Side-chain changes in a minibinder and their predicted effects

The target is the Secretion system C-terminal sorting domain-containing protein from Flavobacteriaceae.

Target sequence: MVDEFIWTDASTLSTENFENTEFSVYPNPASNGFVNITTASNEAINVSVFDVLGKKVLSQTINNRLNVSSLKSGVYILNLNQNGATTTKKLVIK

Starting minibinder: SEAAELSPENVGRRAKTIVQIVRHLATDDEVKAYRVRDIIRKLRGYIRRVRRAARRSGSRRLFRFVRLFRRLLRILIILYRAAKIRDADEAANQ

Structure prediction before any mutation:
């Protein structure tokens, strides 16, 4: 199967630090203009939101809640950065 | 500007997010087919824009991104077909 080859080739374009970072994003899908983002740390989270073509559509520093009321229905990528640790999550907005 | 948005650097930044969208969709058993279809339509349009920019500039990097995006498009078509079957099964059980 070619899935592993495509992921390996594609992942050389993106270097992610997944060590020790666990984020929870809910509700997902979101329908009420906000999402909660939780982690083991109480420190601030730098959030960037990208549409499906990779255009950044939102950037906020939050403690635990992201305001997404400006975003249209669709699929987005969240880039979550806390203390240099970076994780991506898929967000669906109803 | 259009020329700046389609530079190899900007297309490369967007490619990272597009890869993450496809990766997350590949493991998502609940995504609706219409959302995948809309992403396919948007990616096809973006591929046309990047290819035109590649032809105008002769950029080998932009042509390489076109090939990457076409591979991602093939994966999305597979994911779309799976989601269509899943949506139809859910409708039959209503």
């Amino acid at each position: 199967m070619v899935d592993e080859f495509i992921w390996t080739d594609a992942s050389t374009l993106s270097t992610e630090n997944f060590e020790n970072t666990e984020f929870s994003v809910y509700p997902n899908p979101a329908s009420n203009g906000f999402v909660n983002i939780t982690t083991a740390s109480n420190e601030a989270i730098n959030v960037s939101v990208f549409d499906v073509l990779g255009k950044k559509v939102l950037s906020q520093t939050i403690n635990n809640r992201l305001n997404v009321s400006s975003l249209k229905s669709g699929v987005y990528i969240l880039n979550l950065n806390q203390n240099g640790a970076t994780t991506t999550k898929k967000l669906v907005i109803k | 500007s259009e020329a700046a948005e389609l530079s190899p650097e900007n297309v490369g930044r967007r490619a990272k997010t597009i890869v993450q969208i496809v990766r997350h969709l590949a493991t998502d058993d609940e995504v609706k087919a219409y959302r995948v279809r809309d992403i396919i339509r948007k990616l096809r349009g973006y591929i046309r824009r990047v290819r035109r920019a590649a032809r105008r500039s002769g950029s080998r990097r932009l042509f390489r991104f076109v090939r990457l995006f076409r591979r991602l498009l093939r994966i999305l078509i597979i994911l779309y077909r799976a989601a269509k079957i899943r949506d139809a099964d859910e409708a039959a059980n209503q």

Every structure and every effect on binding described here is computed rather than measured.

Problem. The first parent, meaning the best design so far, is the starting binder. Its T17, on helix 2, lies against the target's F50, G54 and I77. Does T17V send binding up, send it down, or leave it flat?

Solution. Up, by a large predicted margin. V17 touches F50 and G54, though in this model not I77. Elsewhere, binder V31 meets target K90, and binder F65 leaves target L13. Valine keeps threonine's branched shape but has a methyl in place of the hydroxyl, which probably suits this nonpolar patch. The variant becomes the parent.

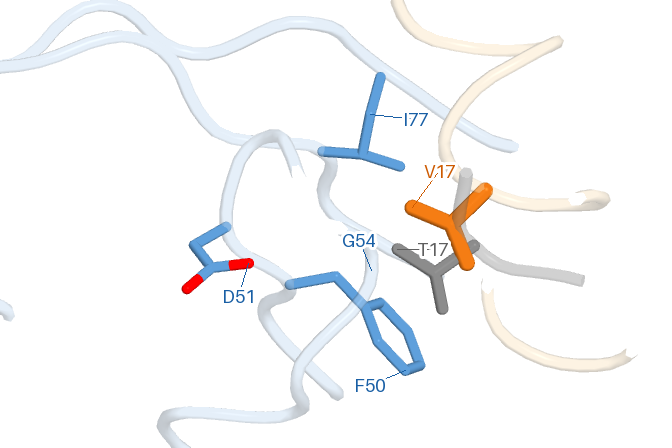
T17V beside target F50, D51, G54 and I77, with the old side chain gray, the new one orange and target residues blue. Each close-up shows one of several predicted models, with close polar atoms joined by dashes; the text follows the consensus of the predictions, so the two can differ.

Problem. One turn along the helix, the binder's Q20 just brushes target I77 and T88. Is Q20R worth making?

Solution. Probably not; binding is predicted to fall sharply. The variant cannot be placed reliably on the target, so its contacts are unknown. Arginine may be too long here, or its charge may be unwelcome near the target's K89 and K90.

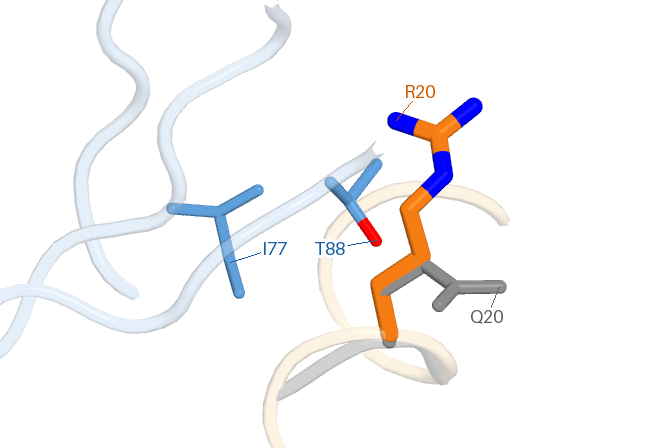
Q20R laid onto the parent's pose, with target I77 and T88.

Problem. The binder's H24, also on helix 2, rests against target I77, K89 and K90 and hydrogen-bonds to T88. Which word fits the binding of H24Q, stronger or weaker?

Solution. Weaker, and much weaker in the prediction, with no dependable bound arrangement. Glutamine can form hydrogen bonds too, so polarity alone seems insufficient. Histidine's rigid ring may supply both a packing surface and a well-aimed nitrogen.

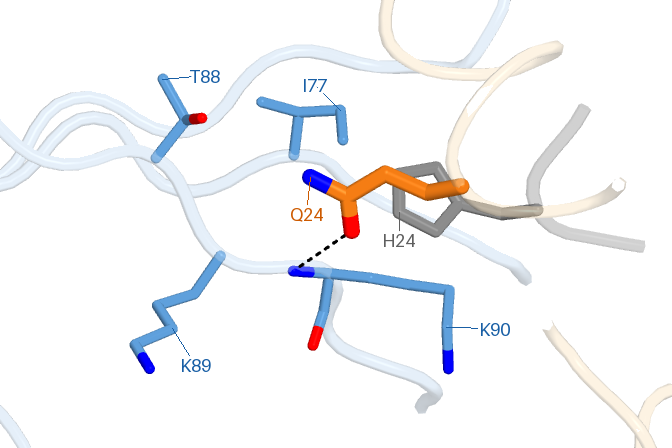
H24Q among target I77, T88, K89 and K90.

Problem. Next door, binder R23 leans on the target's W7. Would R23I bind more weakly than the parent, or more strongly?

Solution. Probably neither; the two are predicted to be roughly equal. I23 gives up W7 and only grazes target L13, which suggests that the tryptophan contact contributes little. The parent keeps R23.

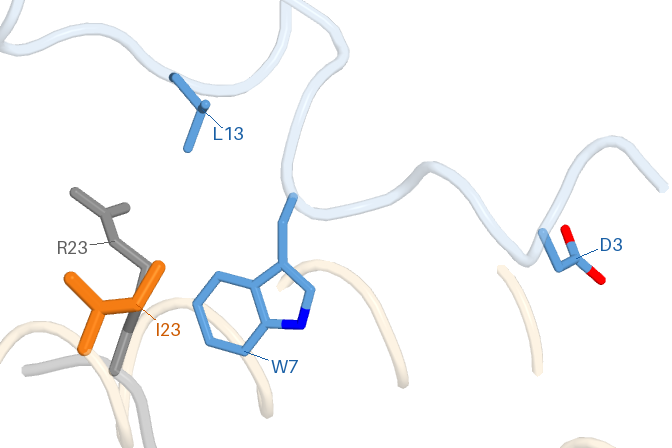
R23I with target D3, W7 and L13.

Problem. V31, in the binder's loop between helices 2 and 3, touches target K90. Up, down or flat: what does V31I do to binding?

Solution. Up, the prediction says. I31 makes only glancing contact with target V75 and V92. The added carbon may reach toward these nonpolar side chains, but such light contacts do not fully explain the gain. V31I joins T17V in the parent.

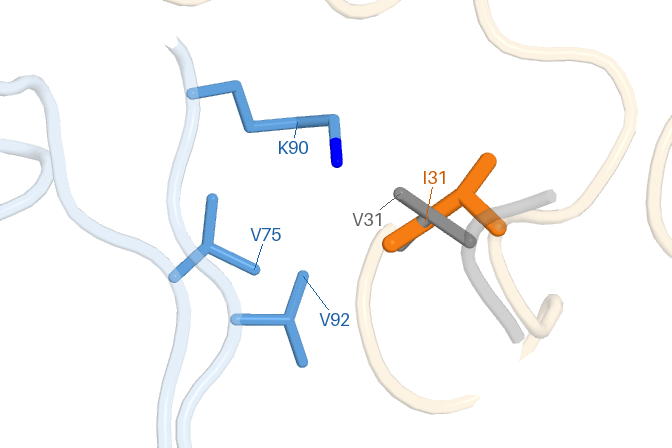
V31I near target V75, K90 and V92.

Problem. On helix 2, binder L25 scarcely reaches target K90. Suppose we consider L25F. Is it worthwhile?

Solution. Probably not, since a large loss of binding is predicted. F25 does settle against target V75 and K90, but binder I39 loses V75 and binder Q20 loses target I77. The bulky ring plausibly makes its own contacts by displacing its neighbors.

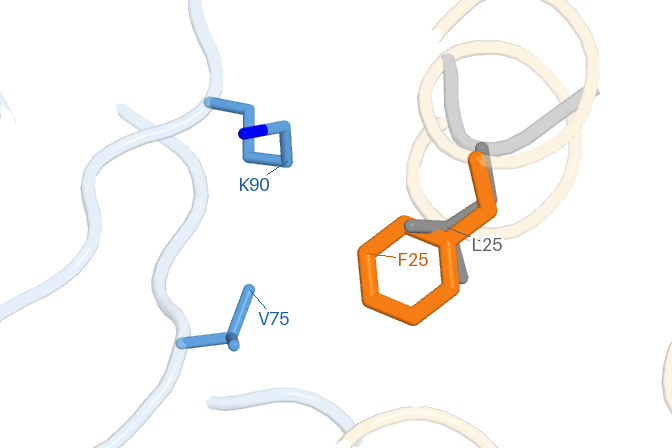
L25F with target V75 and K90, the old binder laid onto the new pose.

Problem. In the current parent, V17 touches target F50, G54 and, once again, I77. Pick the word for V17L: stronger or weaker?

Solution. Weaker, by a wide computed margin. L17 keeps F50 and G54 but loses I77, as does binder H24. Valine outdoes both threonine and leucine, so this site appears to need a side chain that is compact as well as nonpolar.

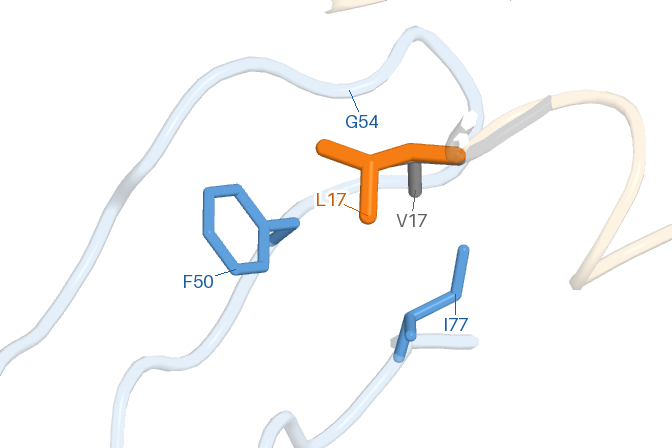
V17L with target F50, G54 and I77, the old binder laid onto the new pose.

Problem. Earlier in helix 2, the binder's R14 lies along the target loop at L53, G54 and K55. Would R14G bind more weakly or more strongly than the parent?

Solution. Far more weakly, by prediction, and no trustworthy complex emerges. Glycine removes the whole side chain and also tends to loosen helices. Either effect could be responsible, and this variant cannot separate them.

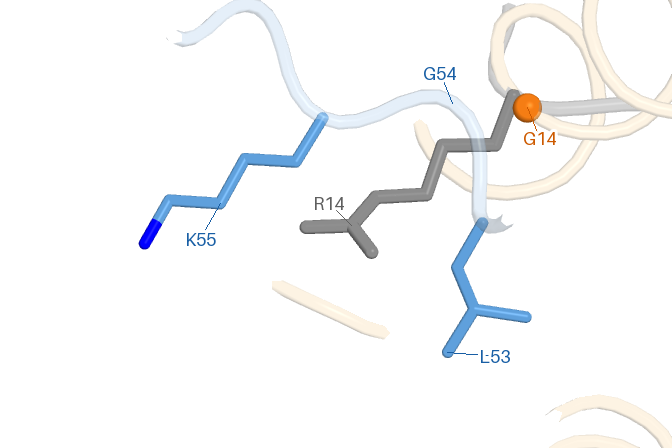
R14G laid onto the parent's pose, beside target L53, G54 and K55.

Problem. Return to binder H24, with its hydrogen bond to target T88 and its packing against I77, K89 and K90. Is binding up, down or flat with H24R?

Solution. Down, steeply, in the prediction, and the binder's placement becomes uncertain. Arginine likely overshoots the spot that histidine fills, while bringing a positive charge close to the target's lysines.

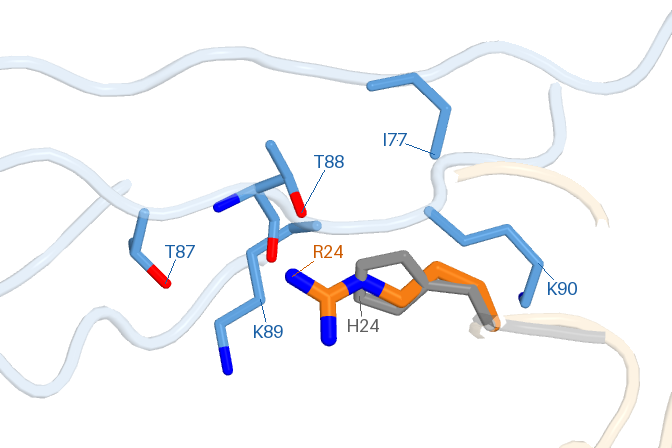
H24R laid onto the parent's pose, with target I77, T88, K89 and K90.

Problem. H24L puts a nonpolar side chain of similar size where the histidine meets target T88 and its neighbors. Is that a good trade?

Solution. Probably not; binding is predicted to fall, though less than with glutamine or arginine. L24 merely skims target I77, T88, K89 and K90. Its side chain cannot hydrogen-bond, and binder Q20 also loses the bond to T88 that it makes in this parent. Leucine seems to fill some of the space without reproducing histidine's fit.

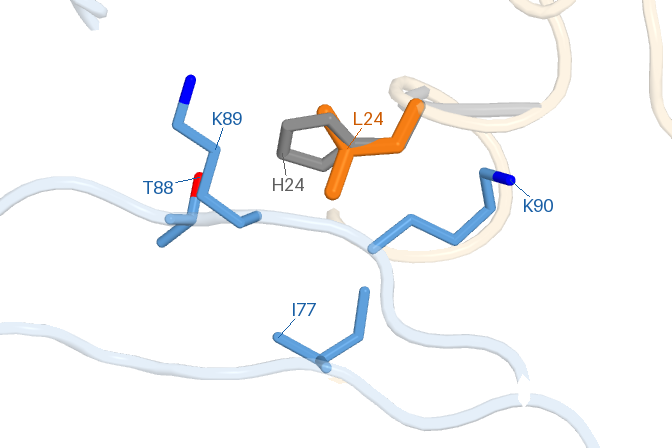
H24L with target I77, T88, K89 and K90, the old binder laid onto the new pose.

Problem. R14A cuts the binder arginine that covers target L53, G54 and K55 down to a methyl group. Which describes its binding, stronger or weaker?

Solution. Weaker, with a large predicted loss and no reliable docking position. Alanine favors helices, so glycine's flexibility is unlikely to be the whole explanation for R14G. The arginine side chain itself appears to matter.

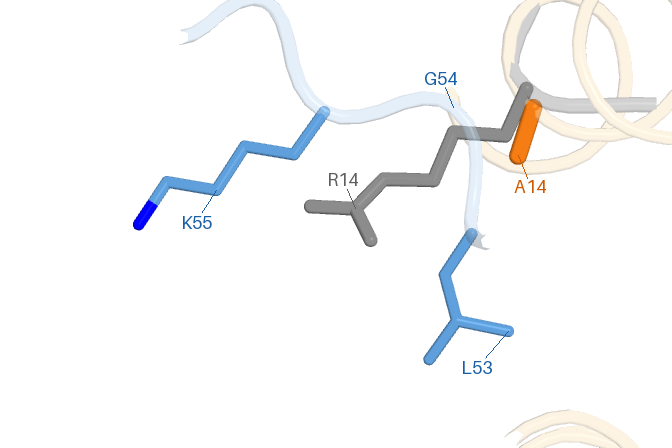
R14A laid onto the parent's pose, next to target L53, G54 and K55.

Problem. In the loop after helix 2, binder D28 sits against target K90 and forms a salt bridge with it. Would D28K be a weaker binder than the parent, or a stronger one?

Solution. Much weaker is the expectation, and the model offers no convincing complex. The likely cause is that an attraction between opposite charges gives way to repulsion between lysines.

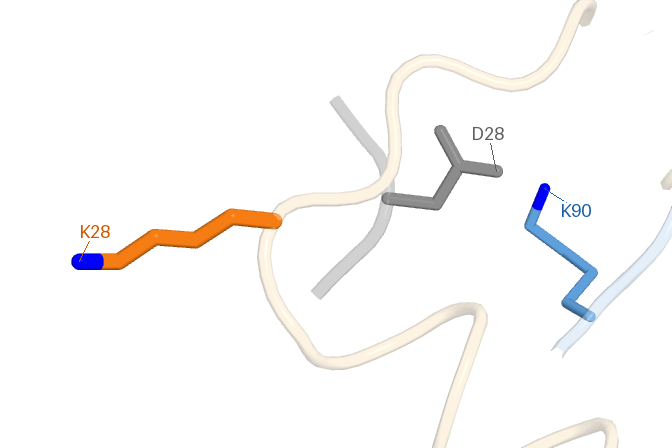
D28K laid onto the parent's pose, with target K90.

Problem. On helix 3, the binder's R35 lies across target V75 and V92. R35E reverses its charge. Up, down or flat?

Solution. Down, and the computed drop is large. E35 keeps V75 and forms a salt bridge with target K90, but it leaves V92 and the binder shifts. Binder L43 now meets target L53, while binder V17 and Q20 lose target I77, and Q20 loses its hydrogen bond to T88. The new charge pair may draw the binder out of a better alignment.

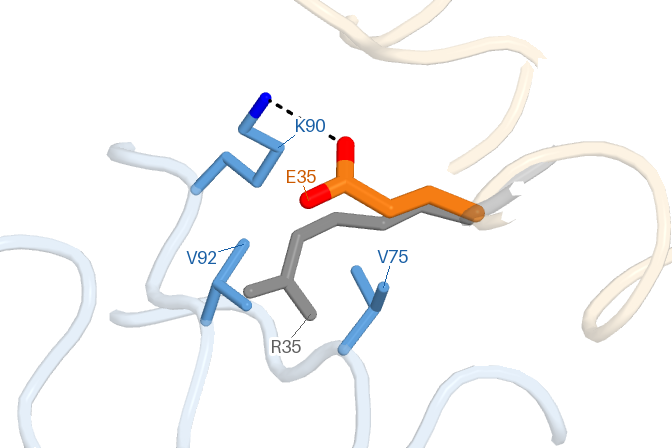
R35E with target V75, K90 and V92, the old binder laid onto the new pose.

Problem. Binder R14 touches a target lysine, K55, as well as L53 and G54. Would the charge reversal R14E pay off?

Solution. Probably not; predicted binding falls a long way, leaving no pose to trust. Any attraction to K55 apparently cannot replace arginine. Together with glycine and alanine, glutamate suggests that this site depends on arginine's reach and perhaps its hydrogen-bond donors.

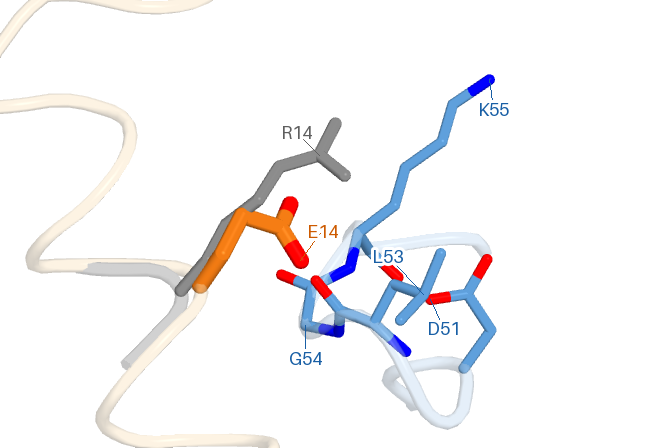
R14E laid onto the parent's pose, with target D51, L53, G54 and K55.

Problem. R35Y places an aromatic ring where the binder's arginine meets target V75 and V92. Choose a word for its binding: stronger or weaker?

Solution. Neither; it is modelled as about equal. Y35 keeps both valines and adds target G74. Positive charge therefore seems dispensable here, provided the side chain covers the valines, as either a ring or arginine's long stem can. The parent retains R35.

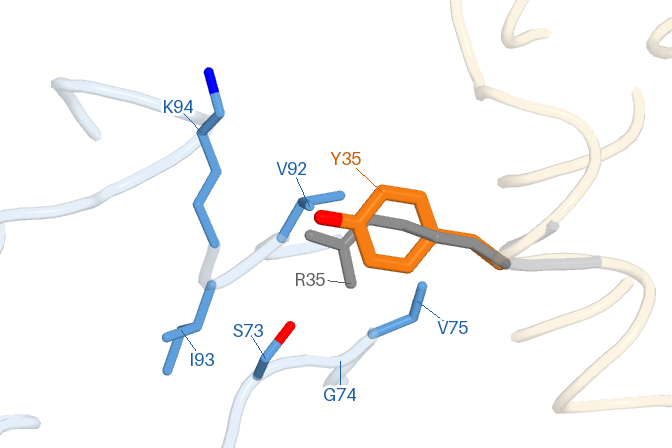
R35Y with target G74, V75 and V92, the old binder laid onto the new pose.

Problem. In the middle of helix 2, binder I21 nestles against target V52 and I77. Would I21L bind more weakly than the parent, or more strongly?

Solution. More strongly, according to the prediction. L21 touches the same target residues, while binder Q20 and H24 both lose contact with I77. The contacts alone do not explain the gain; moving the branch point outward may give a more comfortable fit. I21L is carried into the parent.

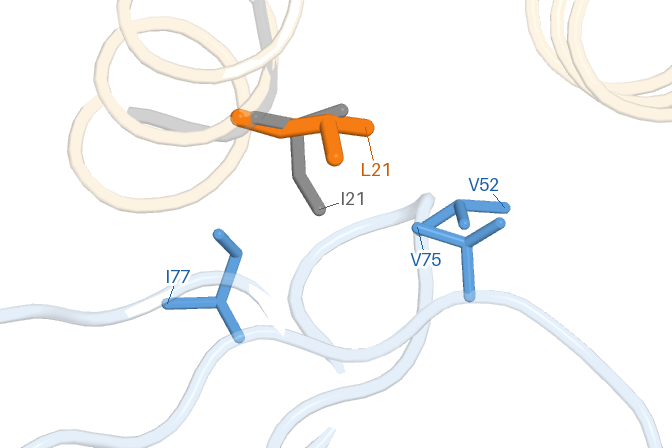
I21L with target V52, V75 and I77, the old binder laid onto the new pose.

Problem. The binder's Q20 still hydrogen-bonds to target T88. Q20E keeps the shape and adds a negative charge. Does binding go up, go down or stay flat?

Solution. Flat, as computed. E20 preserves the bond to T88, and binder H24 regains target I77. Set beside Q20R, this suggests that the position accepts a hydrogen-bond acceptor of glutamine's size, whether neutral or acidic. Q20 stays.

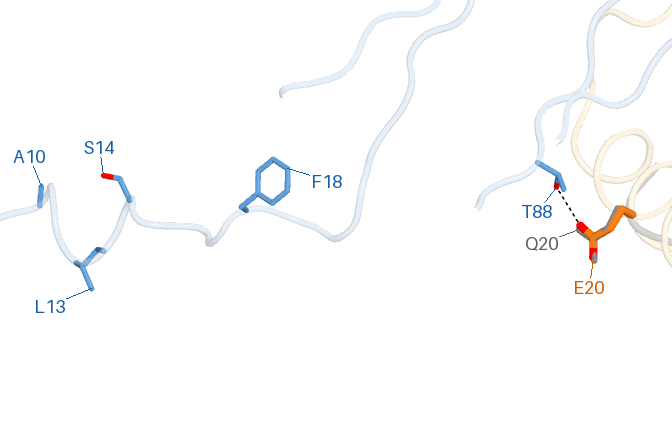
Q20E with target A10, L13, S14, F18 and T88.

Problem. D28M replaces the binder's salt-bridge partner for target K90 with a flexible, uncharged side chain. Is it worth it?

Solution. Probably not. A large fall in binding is predicted, and the complex is too uncertain for its contacts to be read. Methionine brings no charge repulsion, so the losses with both D28M and D28K point to the missing aspartate, most likely through its salt bridge.

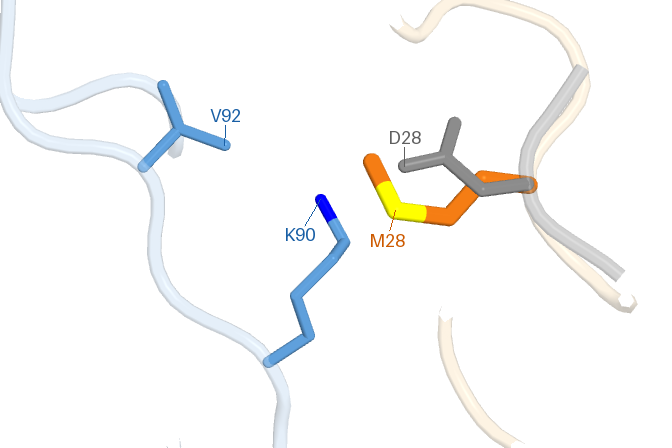
D28M laid onto the parent's pose, with target K90 and V92.

The best design overall carries T17V, I21L and V31I. It is predicted to bind far better than the start, and its interface is modelled with confidence.

Final sequence: SEAAELSPENVGRRAKVIVQLVRHLATDDEIKAYRVRDIIRKLRGYIRRVRRAARRSGSRRLFRFVRLFRRLLRILIILYRAAKIRDADEAANQ

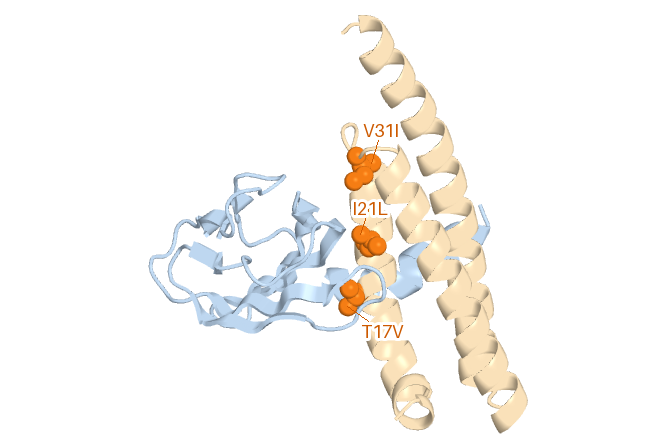
The final complex, with the target pale blue, the binder pale orange and the side chains changed by T17V, I21L and V31I as orange spheres.

What, then, does this target want? The predictions favor closely fitted nonpolar side chains on binder helix 2: valine at 17 against target F50, G54 and I77, and leucine at 21 against V52 and I77. Isoleucine is preferred to valine at binder position 31, and either arginine or tyrosine at 35 can cover target V75 and V92. Binder I18, K42 and Y46 meet target L53, and binder I39 meets V52 and V75, though no variant tests these positions.

Around that center, the predictions favor specific polar partners. Binder R14 hydrogen-bonds to the backbone of target L53, binder H24 to both the side chain and backbone of target T88, and binder D28 pairs with target K90. Glutamine or glutamate at binder position 20 also bonds to T88. The predictions argue against replacing R14, H24 or D28, against leucine at 17 or phenylalanine at 25, and against arginine at 20 or glutamate at 35, even where the new side chain makes a contact of its own.